Student: The surface this nanobody covers is a largely nonpolar patch of helices and neighboring loops on a bacterial protein, restriction system protein Mrr-like N-terminal domain-containing protein.

The target sequence is: MTIPDYQTLMLPVLAIAAEGETRVPLVADKIANMVGLTEEEREQMLPSGKQRLLHNRIHWAKFYMTKAGLIKSPKRGLFIATDAGRTLLAKQPTSIDVELLKSYPTFVEFYGAASSGALSIETP

The starting nanobody is: QLQLVESGGGLVQAGGSMRLSCAASRNTFLYRGGWHRQAPGKQRELVAKIAASITVYADSVKGRFTISRDNTKNTVYLQMNSLKVEDTAVYYCAAHDFFKKQDYWGQGTQVTVSS

A model of the two together, with the target as the first chain:
């Protein structure tokens, strides 16, 4: 099994956050079990060696959905789905990806600036 | 391999209640998990489905059937109340495994409602 990319992870991350407040390490454990990742795959690191690949990709999924207003952080290290996030889930989409996020004005403004290089971000 | 195992079927009198269970053999992201049924000579039809706490019901069962999920047991339930003879069918658990992009079906459990 390979670790899913951050766009693939958006829907499961949002679904978990819709069940209650959560945090990236807990989400990573749940997703690793859902995918059936081996212990070696769970511990796979970014090339920098500073962060696990799965955690990094969940962070990017959470971050993009936060910019779209689908997730919020009530306090440091915790996040939960917003009403907008729950409304999206009610439509039972087959996936969430950047193209879907472009239907949210706050995301379009963020993503346009990021794509032009006004914000130095590295996408997975 | 992922397996969906139904239980709880059998014979019940009209007006009675019955609860079906569907347990997944491993933890995975099962999206749009639900129940379908097939009466003799008819096509399989959706009864109820659940995705991230959102439920959808066939018109013929609204107000009588309730789908729910127990996240700790990887199990989806169908509570069937006020059963009618027309509810007699083989009931199938189904789910879409999101990461594998595959649909899975149980073997089916017979529900027979007698008058």
């Amino acid at each position: 099994m390979t670790i899913p990319d951050y766009q693939t992870l958006m829907l499961p991350v949002l679904a978990i956050a819709a069940e209650g407040e959560t945090r990236v390490p807990l989400v990573a454990d749940k997703i690793a079990n859902m995918v059936g990742l081996t212990e070696e795959e769970r511990e796979q690191m970014l090339p920098s060696g500073k962060q696990r690949l799965l955690h990094n990709r969940i962070h990017w999924a959470k971050f993009y959905m936060t910019k779209a207003g689908l997730i919020k952080s009530p306090k440091r290290g915790l996040f939960i789905a917003t009403d907008a996030g729950r409304t999206l889930l009610a439509k039972q989409p087959t996936s969430i990806d950047v193209e879907l996020l472009k239907s949210y004005p706050t995301f379009v403004e963020f993503y346009g600036a990021a794509s032009s290089g006004a914000l130095s971000i590295e996408t997975p | 391999q992922l397996q969906l195992v139904e239980s709880g079927g059998g014979l019940v009198q009209a007006g009675g209640s019955m609860r079906l269970s569907c347990a997944a053999s491993r933890n995975t992201f099962l999206y749009r998990g639900g129940w379908h049924r097939q009466a003799p000579g008819k096509q399989r039809e959706l009864v109820a489905k659940i995705a991230a706490s959102i439920t959808v019901y066939a018109d013929s069962v609204k107000g009588r059937f309730t789908i729910s999920r127990d996240n700790t047991k990887n199990t989806v339930y169908l509570q069937m109340n006020s059963l009618k003879v027309e509810d007699t069918a083989v009931y199938y658990c189904a789910a879409h495994d999101f990461f594998k992009k595959q649909d899975y079906w149980g073997q089916g459990t017979q529900v027979t409602v007698s008058s």

Tutor: The structures and outcomes we discuss are all computed, and none is measured. Numbering runs sequentially along each chain, with no antibody scheme. Every substitution is in the binder, and each candidate is compared with the parent, the best design so far.

Student: What does Arg32→Gly in CDR1 do?

Tutor: The calculation disfavors it. Arg32 only brushes the target's Gln92, Pro93 and Thr94, yet with glycine no reliable binding arrangement emerges. Such light contacts explain little, though glycine may loosen the loop.

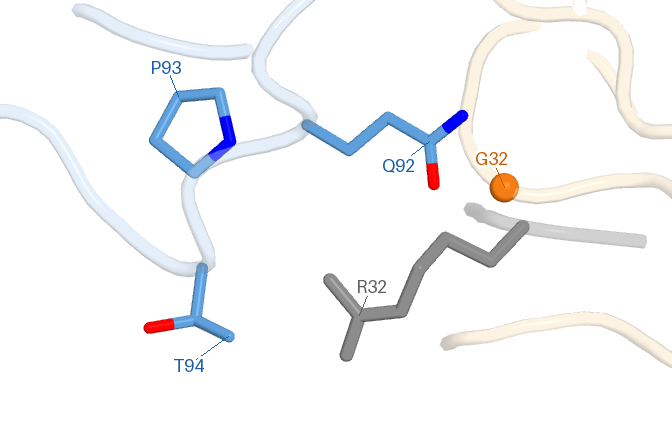
Arg32→Gly beside target Gln92, Pro93 and Thr94, with the old side chain gray, the new residue orange and target residues blue. Here and below, any dashes link polar atoms that lie close in one sampled model; a bond that most other predictions lack is treated as absent in the text.

Student: And Arg26→Ile with Tyr31→Leu, both in CDR1?

Tutor: That pair is strongly disfavored, and the binder's placement becomes uncertain. Arg26 grazes target Met34, while Tyr31 rests against target Leu11, Gln92 and Pro93 and hydrogen-bonds to the Pro93 backbone. Leucine lacks both ring and hydroxyl, a plausible cost, but the two substitutions cannot be separated.

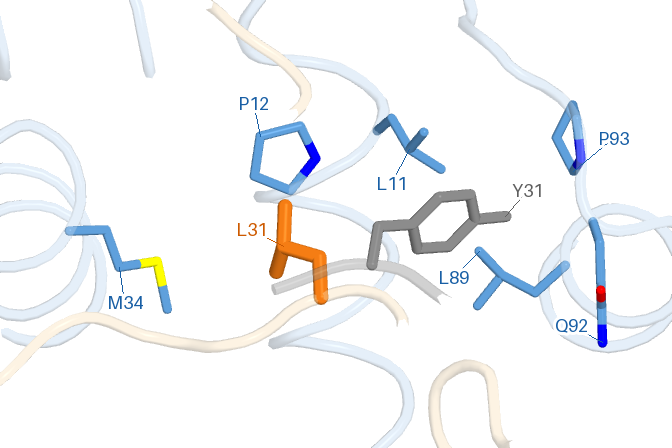
Tyr31→Leu, overlaid on the parent's pose, near target Leu11, Gln92 and Pro93.

Student: How about Thr28→Val in the same loop?

Tutor: It is strongly disfavored. Thr28 hydrogen-bonds to the backbone of target Met34, and valine has a similar shape without the hydroxyl. No dependable pose results, suggesting that this bond helps seat the starting design.

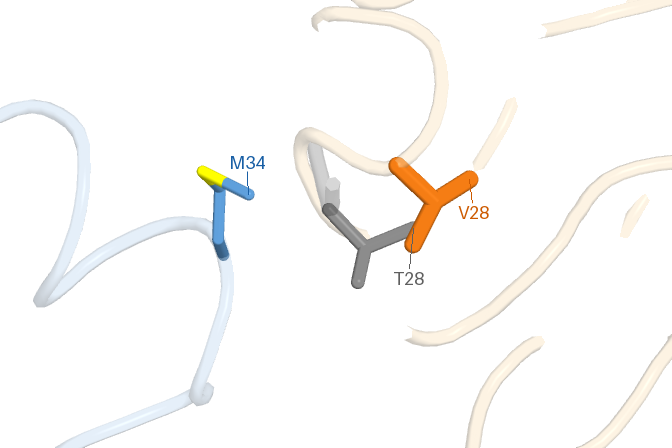
Thr28→Val beside target Met34.

Student: What happens with Arg32→His?

Tutor: The calculation disfavors it heavily. Arginine's light contact with the target's Gln92 to Thr94 loop gives way to an uncertain pose. Since histidine and glycine both lose ground, arginine's reach or charge may matter, beyond any effect on flexibility.

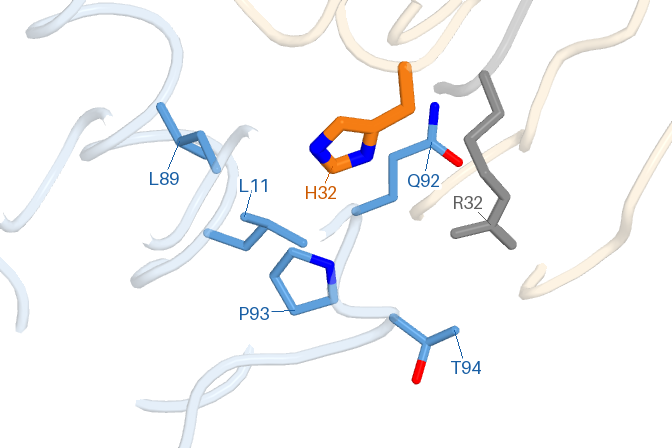
Arg32→His near target Gln92, Pro93 and Thr94.

Student: Suppose Thr28→Leu, Phe29→Tyr and Tyr31→Lys come with Phe98→Ser in CDR3?

Tutor: This candidate is strongly disfavored and cannot be placed reliably. In the parent, Phe29 covers target Pro12, Ala15 and Met34, and Phe98 covers target Thr8, Leu11 and Pro12. More polar side chains probably suit that patch poorly, and the hydrogen-bonding hydroxyls of binder Thr28 and Tyr31 disappear too.

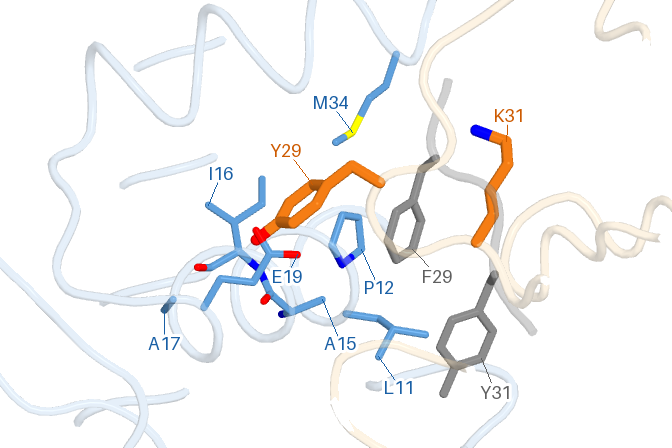
Phe29→Tyr and Tyr31→Lys, overlaid on the parent's pose, near target Leu11, Pro12, Ala15 and Met34.

Student: What about Asn27→Arg in CDR1 with Lys100→Trp in CDR3?

Tutor: They are disfavored by a wide margin. Asn27 skims target Asn33 and Met34, and Lys100 lies against target Met1. The bulkier replacements may fit badly, but without a trustworthy pose that is a guess.

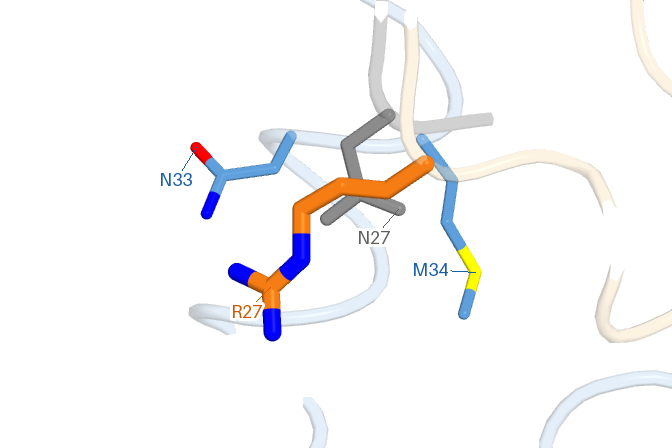
Asn27→Arg, overlaid on the parent's pose, beside target Asn33 and Met34.

Student: How does Lys49→Asn in CDR2 fare?

Tutor: It is disfavored, so the starting design remains the parent. Lysine hardly reaches target Gln92, whereas asparagine sits against it and forms a hydrogen bond. Binder Tyr31 also gains target Ala15, and binder His96 bonds to the backbone of target Thr94. These gains do not explain the result: added contacts need not improve a design.

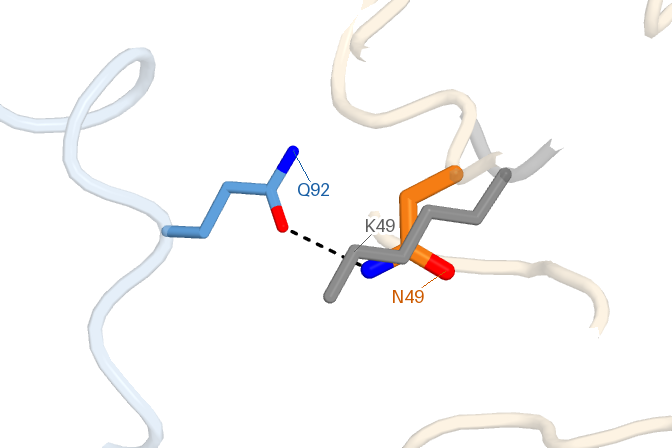
Lys49→Asn beside target Gln92.

Student: And Phe99→Ile in CDR3?

Tutor: The calculation favors it, and it becomes the parent. Phenylalanine spreads across target Pro4, Thr8, Leu9, Pro12, Met34 and Val35, while isoleucine keeps Pro4 and Val35. The hydrogen bond to the target's Pro93 backbone passes from binder Tyr31 to Arg32. Binder His96 bonds to the target's Thr94 backbone and binder Ile54 reaches target Arg86, though binder Phe98 loses target Leu11. A smaller nonpolar side chain may let the loops settle differently.

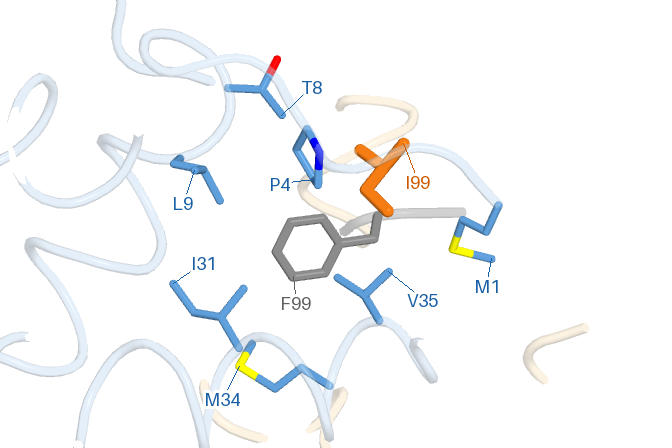
Phe99→Ile among target Pro4, Thr8, Met34 and Val35.

Student: From there, what of Thr28→Ile, Phe98→Ile, Ile99→Leu and Lys101→Phe?

Tutor: Together they are strongly disfavored, leaving no clear pose. In this parent, Thr28 only grazes target Met34, Phe98 and Ile99 cover the nonpolar patch around target Val35, and Lys101 meets target Ser95. All the replacements are hydrophobic, so that property alone seems insufficient.

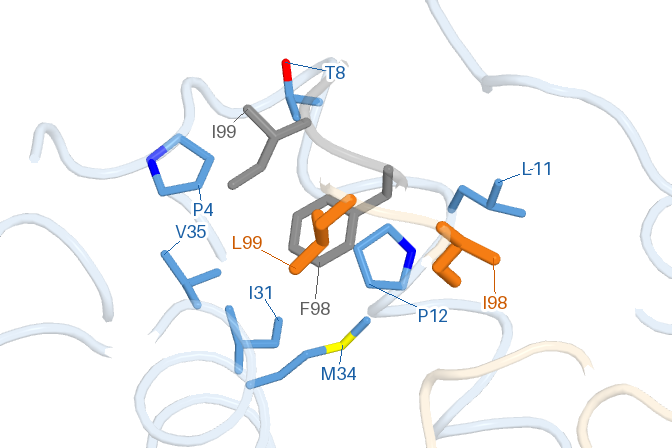
Phe98→Ile and Ile99→Leu near target Pro4, Thr8, Pro12 and Val35.

Student: What of Thr28→Ile, Phe29→Glu, Ala51→Leu and Gln102→Glu?

Tutor: This set is favored, and all four carry forward. Phe29 has no stable contact in the parent, whereas Glu29 forms a salt bridge with target Lys30, despite lying near the like-charged target Glu19. In CDR2, Ala51 skims target Gln92, while Leu51 rests on target Ala15. Neither Ile28 nor Glu102 holds a steady contact.

The pose also shifts, bringing binder Leu30, Val56 and Asp97 against target Ile31, Gln92 and Met34, respectively, and parting binder His96 from target Thr94. The salt bridge and new packing may both help, but no substitution earns the credit alone.

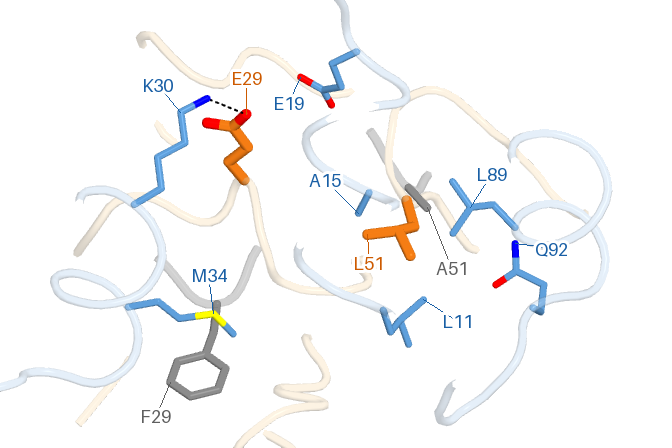
Ala51→Leu and Phe29→Glu with target Ala15, Glu19, Lys30 and Gln92.

Student: How do Arg26→Val, Leu51→Phe, Asp97→Tyr and Lys101→Thr do?

Tutor: The calculation strongly disfavors them and finds no convincing pose. Arg26 now hydrogen-bonds to the backbone of target Asn33 and Met34, which valine's side chain cannot do. Aromatic rings may also crowd the places where Leu51 meets target Ala15 and Asp97 meets target Met34. Lys101 has only a glancing contact with target Ser95 to lose.

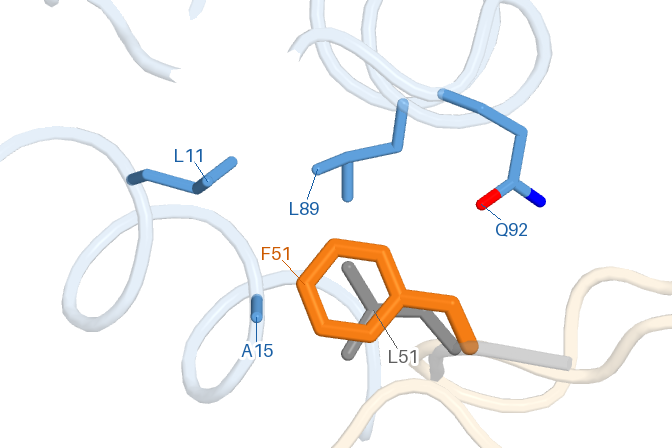
Leu51→Phe near target Leu11, Ala15, Leu89 and Gln92.

Student: And Arg26→Gly, Tyr31→Gln, Arg32→Tyr and Val56→Thr?

Tutor: That candidate is strongly disfavored, although much survives. Gln31 still touches target Met34, Tyr32 keeps the bond to the target's Pro93 backbone, and Thr56 supplies a hydrogen bond to target Gln92 as position 32 loses one. However, Gly26 gives up arginine's bonds to the target backbone, and binder Asp97 and Ile99 lose target Met34 and Thr8, respectively. A looser hold around Met34 is one possible cause.

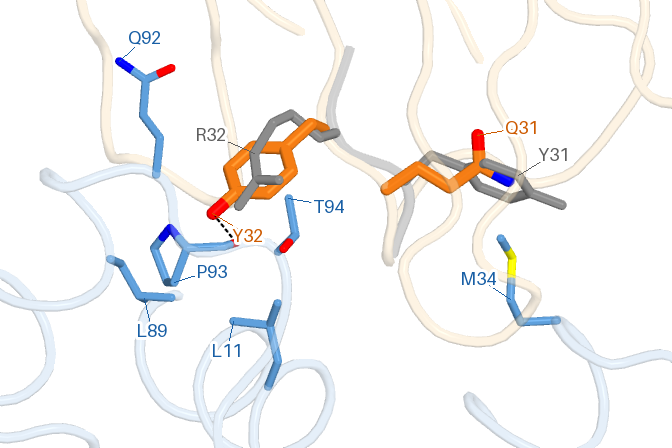
Arg32→Tyr and Tyr31→Gln with target Met34, Gln92 and Pro93.

Student: What about Arg32→Glu with Lys49→Arg, Ala52→Leu and Ile54→Val in CDR2?

Tutor: They are heavily disfavored, with the pose unresolved. In the parent, Arg32 and Lys49 engage target Gln92, Ala52 sits against target Ala15 and Glu19, and Ile54 against target Arg86, Leu89 and Ala90. Charge reversal at 32, crowding at 52 or reduced packing at 54 could each contribute.

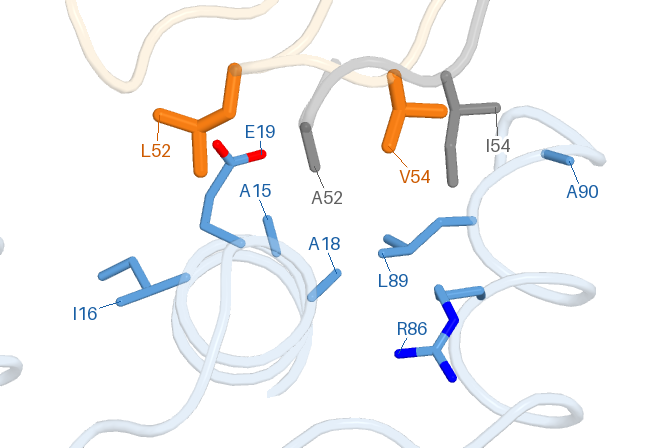
Ile54→Val and Ala52→Leu near target Ala15, Glu19, Arg86, Leu89 and Ala90.

Student: What does Phe98→Leu do alone?

Tutor: It is strongly favored by the calculation and joins the parent. Leucine touches the same target residues as phenylalanine, Leu11 and Pro12. Binder Leu30 gains target Pro12 and binder Lys101 bonds to the target's Thr94 backbone, while binder Ile99 loses target Thr8. Leucine may fill the site while leaving its neighbors more room. Serine and isoleucine here came with other substitutions in earlier parents, so they make poor comparisons.

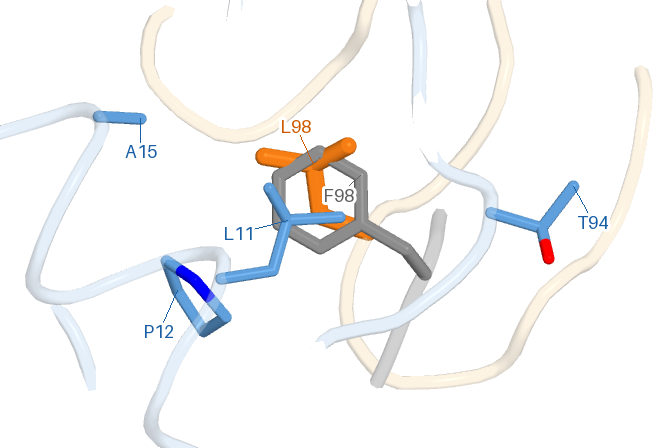
Phe98→Leu with target Leu11, Pro12, Ala15 and Thr94.

Student: And Gly33→Met in CDR1 with Thr55→Ala in CDR2?

Tutor: The pair is favored, and both are kept. Neither position has a lasting target contact before or after, so the effect is presumably indirect, perhaps through loop shape. Binder Leu51 moves from target Ala15 to Leu89, the backbone of binder Ile54 bonds to target Gln92, and binder Ile99 gains target Met34. The salt bridge from framework Arg69 to target Glu19 is lost.

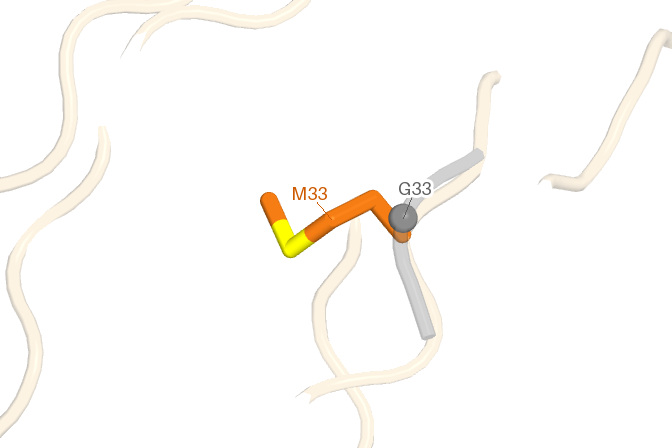
Gly33→Met, with no target residue close enough to be drawn.

Student: How does Tyr31→Asp fare?

Tutor: The calculation disfavors it, so tyrosine stays. Its ring lies against target Met34, which aspartate scarcely reaches. Binder Leu51 returns to target Ala15, and the new contacts of binder Ile54 and Ile99 vanish. A short, charged side chain is probably a poor partner for methionine.

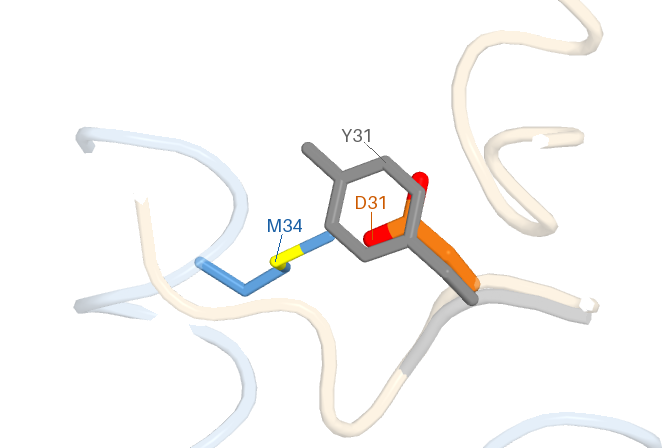
Tyr31→Asp beside target Met34.

Student: Which design comes out best overall?

Tutor: The one carrying Thr28→Ile, Phe29→Glu, Gly33→Met, Ala51→Leu, Thr55→Ala, Phe98→Leu, Phe99→Ile and Gln102→Glu. It is strongly favored over the start, and its interface is predicted with confidence.

Its sequence is: QLQLVESGGGLVQAGGSMRLSCAASRNIELYRMGWHRQAPGKQRELVAKILASIAVYADSVKGRFTISRDNTKNTVYLQMNSLKVEDTAVYYCAAHDLIKKEDYWGQGTQVTVSS

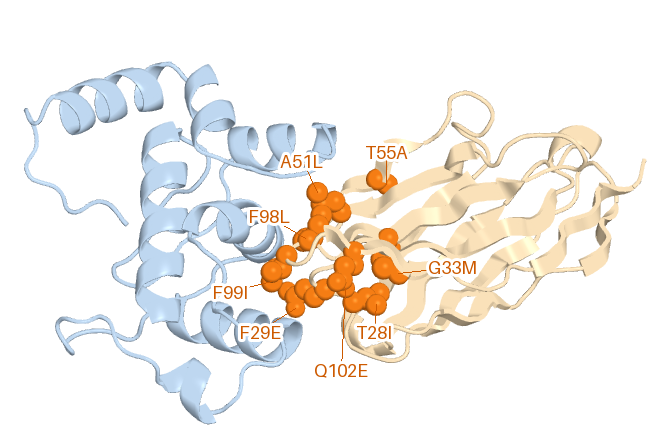
The whole final complex, with the target pale blue, the binder pale orange and side chains that differ from the start as orange spheres.

Student: So what does this target want from a binder?

Tutor: The predictions favor medium-sized aliphatic side chains at the center. Binder Leu30, Leu98 and Ile99 cover the patch around target Leu11, Pro12, Ile31, Met34 and Val35, and the gains at 98 and 99 each come from a single substitution. Binder Tyr31 and Asp97 add contact with target Met34, while binder Leu51 and Ile54 cover the helix around target Leu89.

Around that center, they favor polar partners: binder Glu29 for target Lys30, binder Ser53 for target Glu19, and the long Arg32 and Lys101 of the binder for the target's backbone at Pro93 and Thr94.

They disfavor glycine or histidine at binder position 32, aspartate at 31 and asparagine at 49, and combinations that remove Arg26 also fare badly. Each preference may depend on the pose: removing the Thr28 hydroxyl is strongly disfavored at the start, yet appears tolerated within a favored combination once its hydrogen bond is already gone.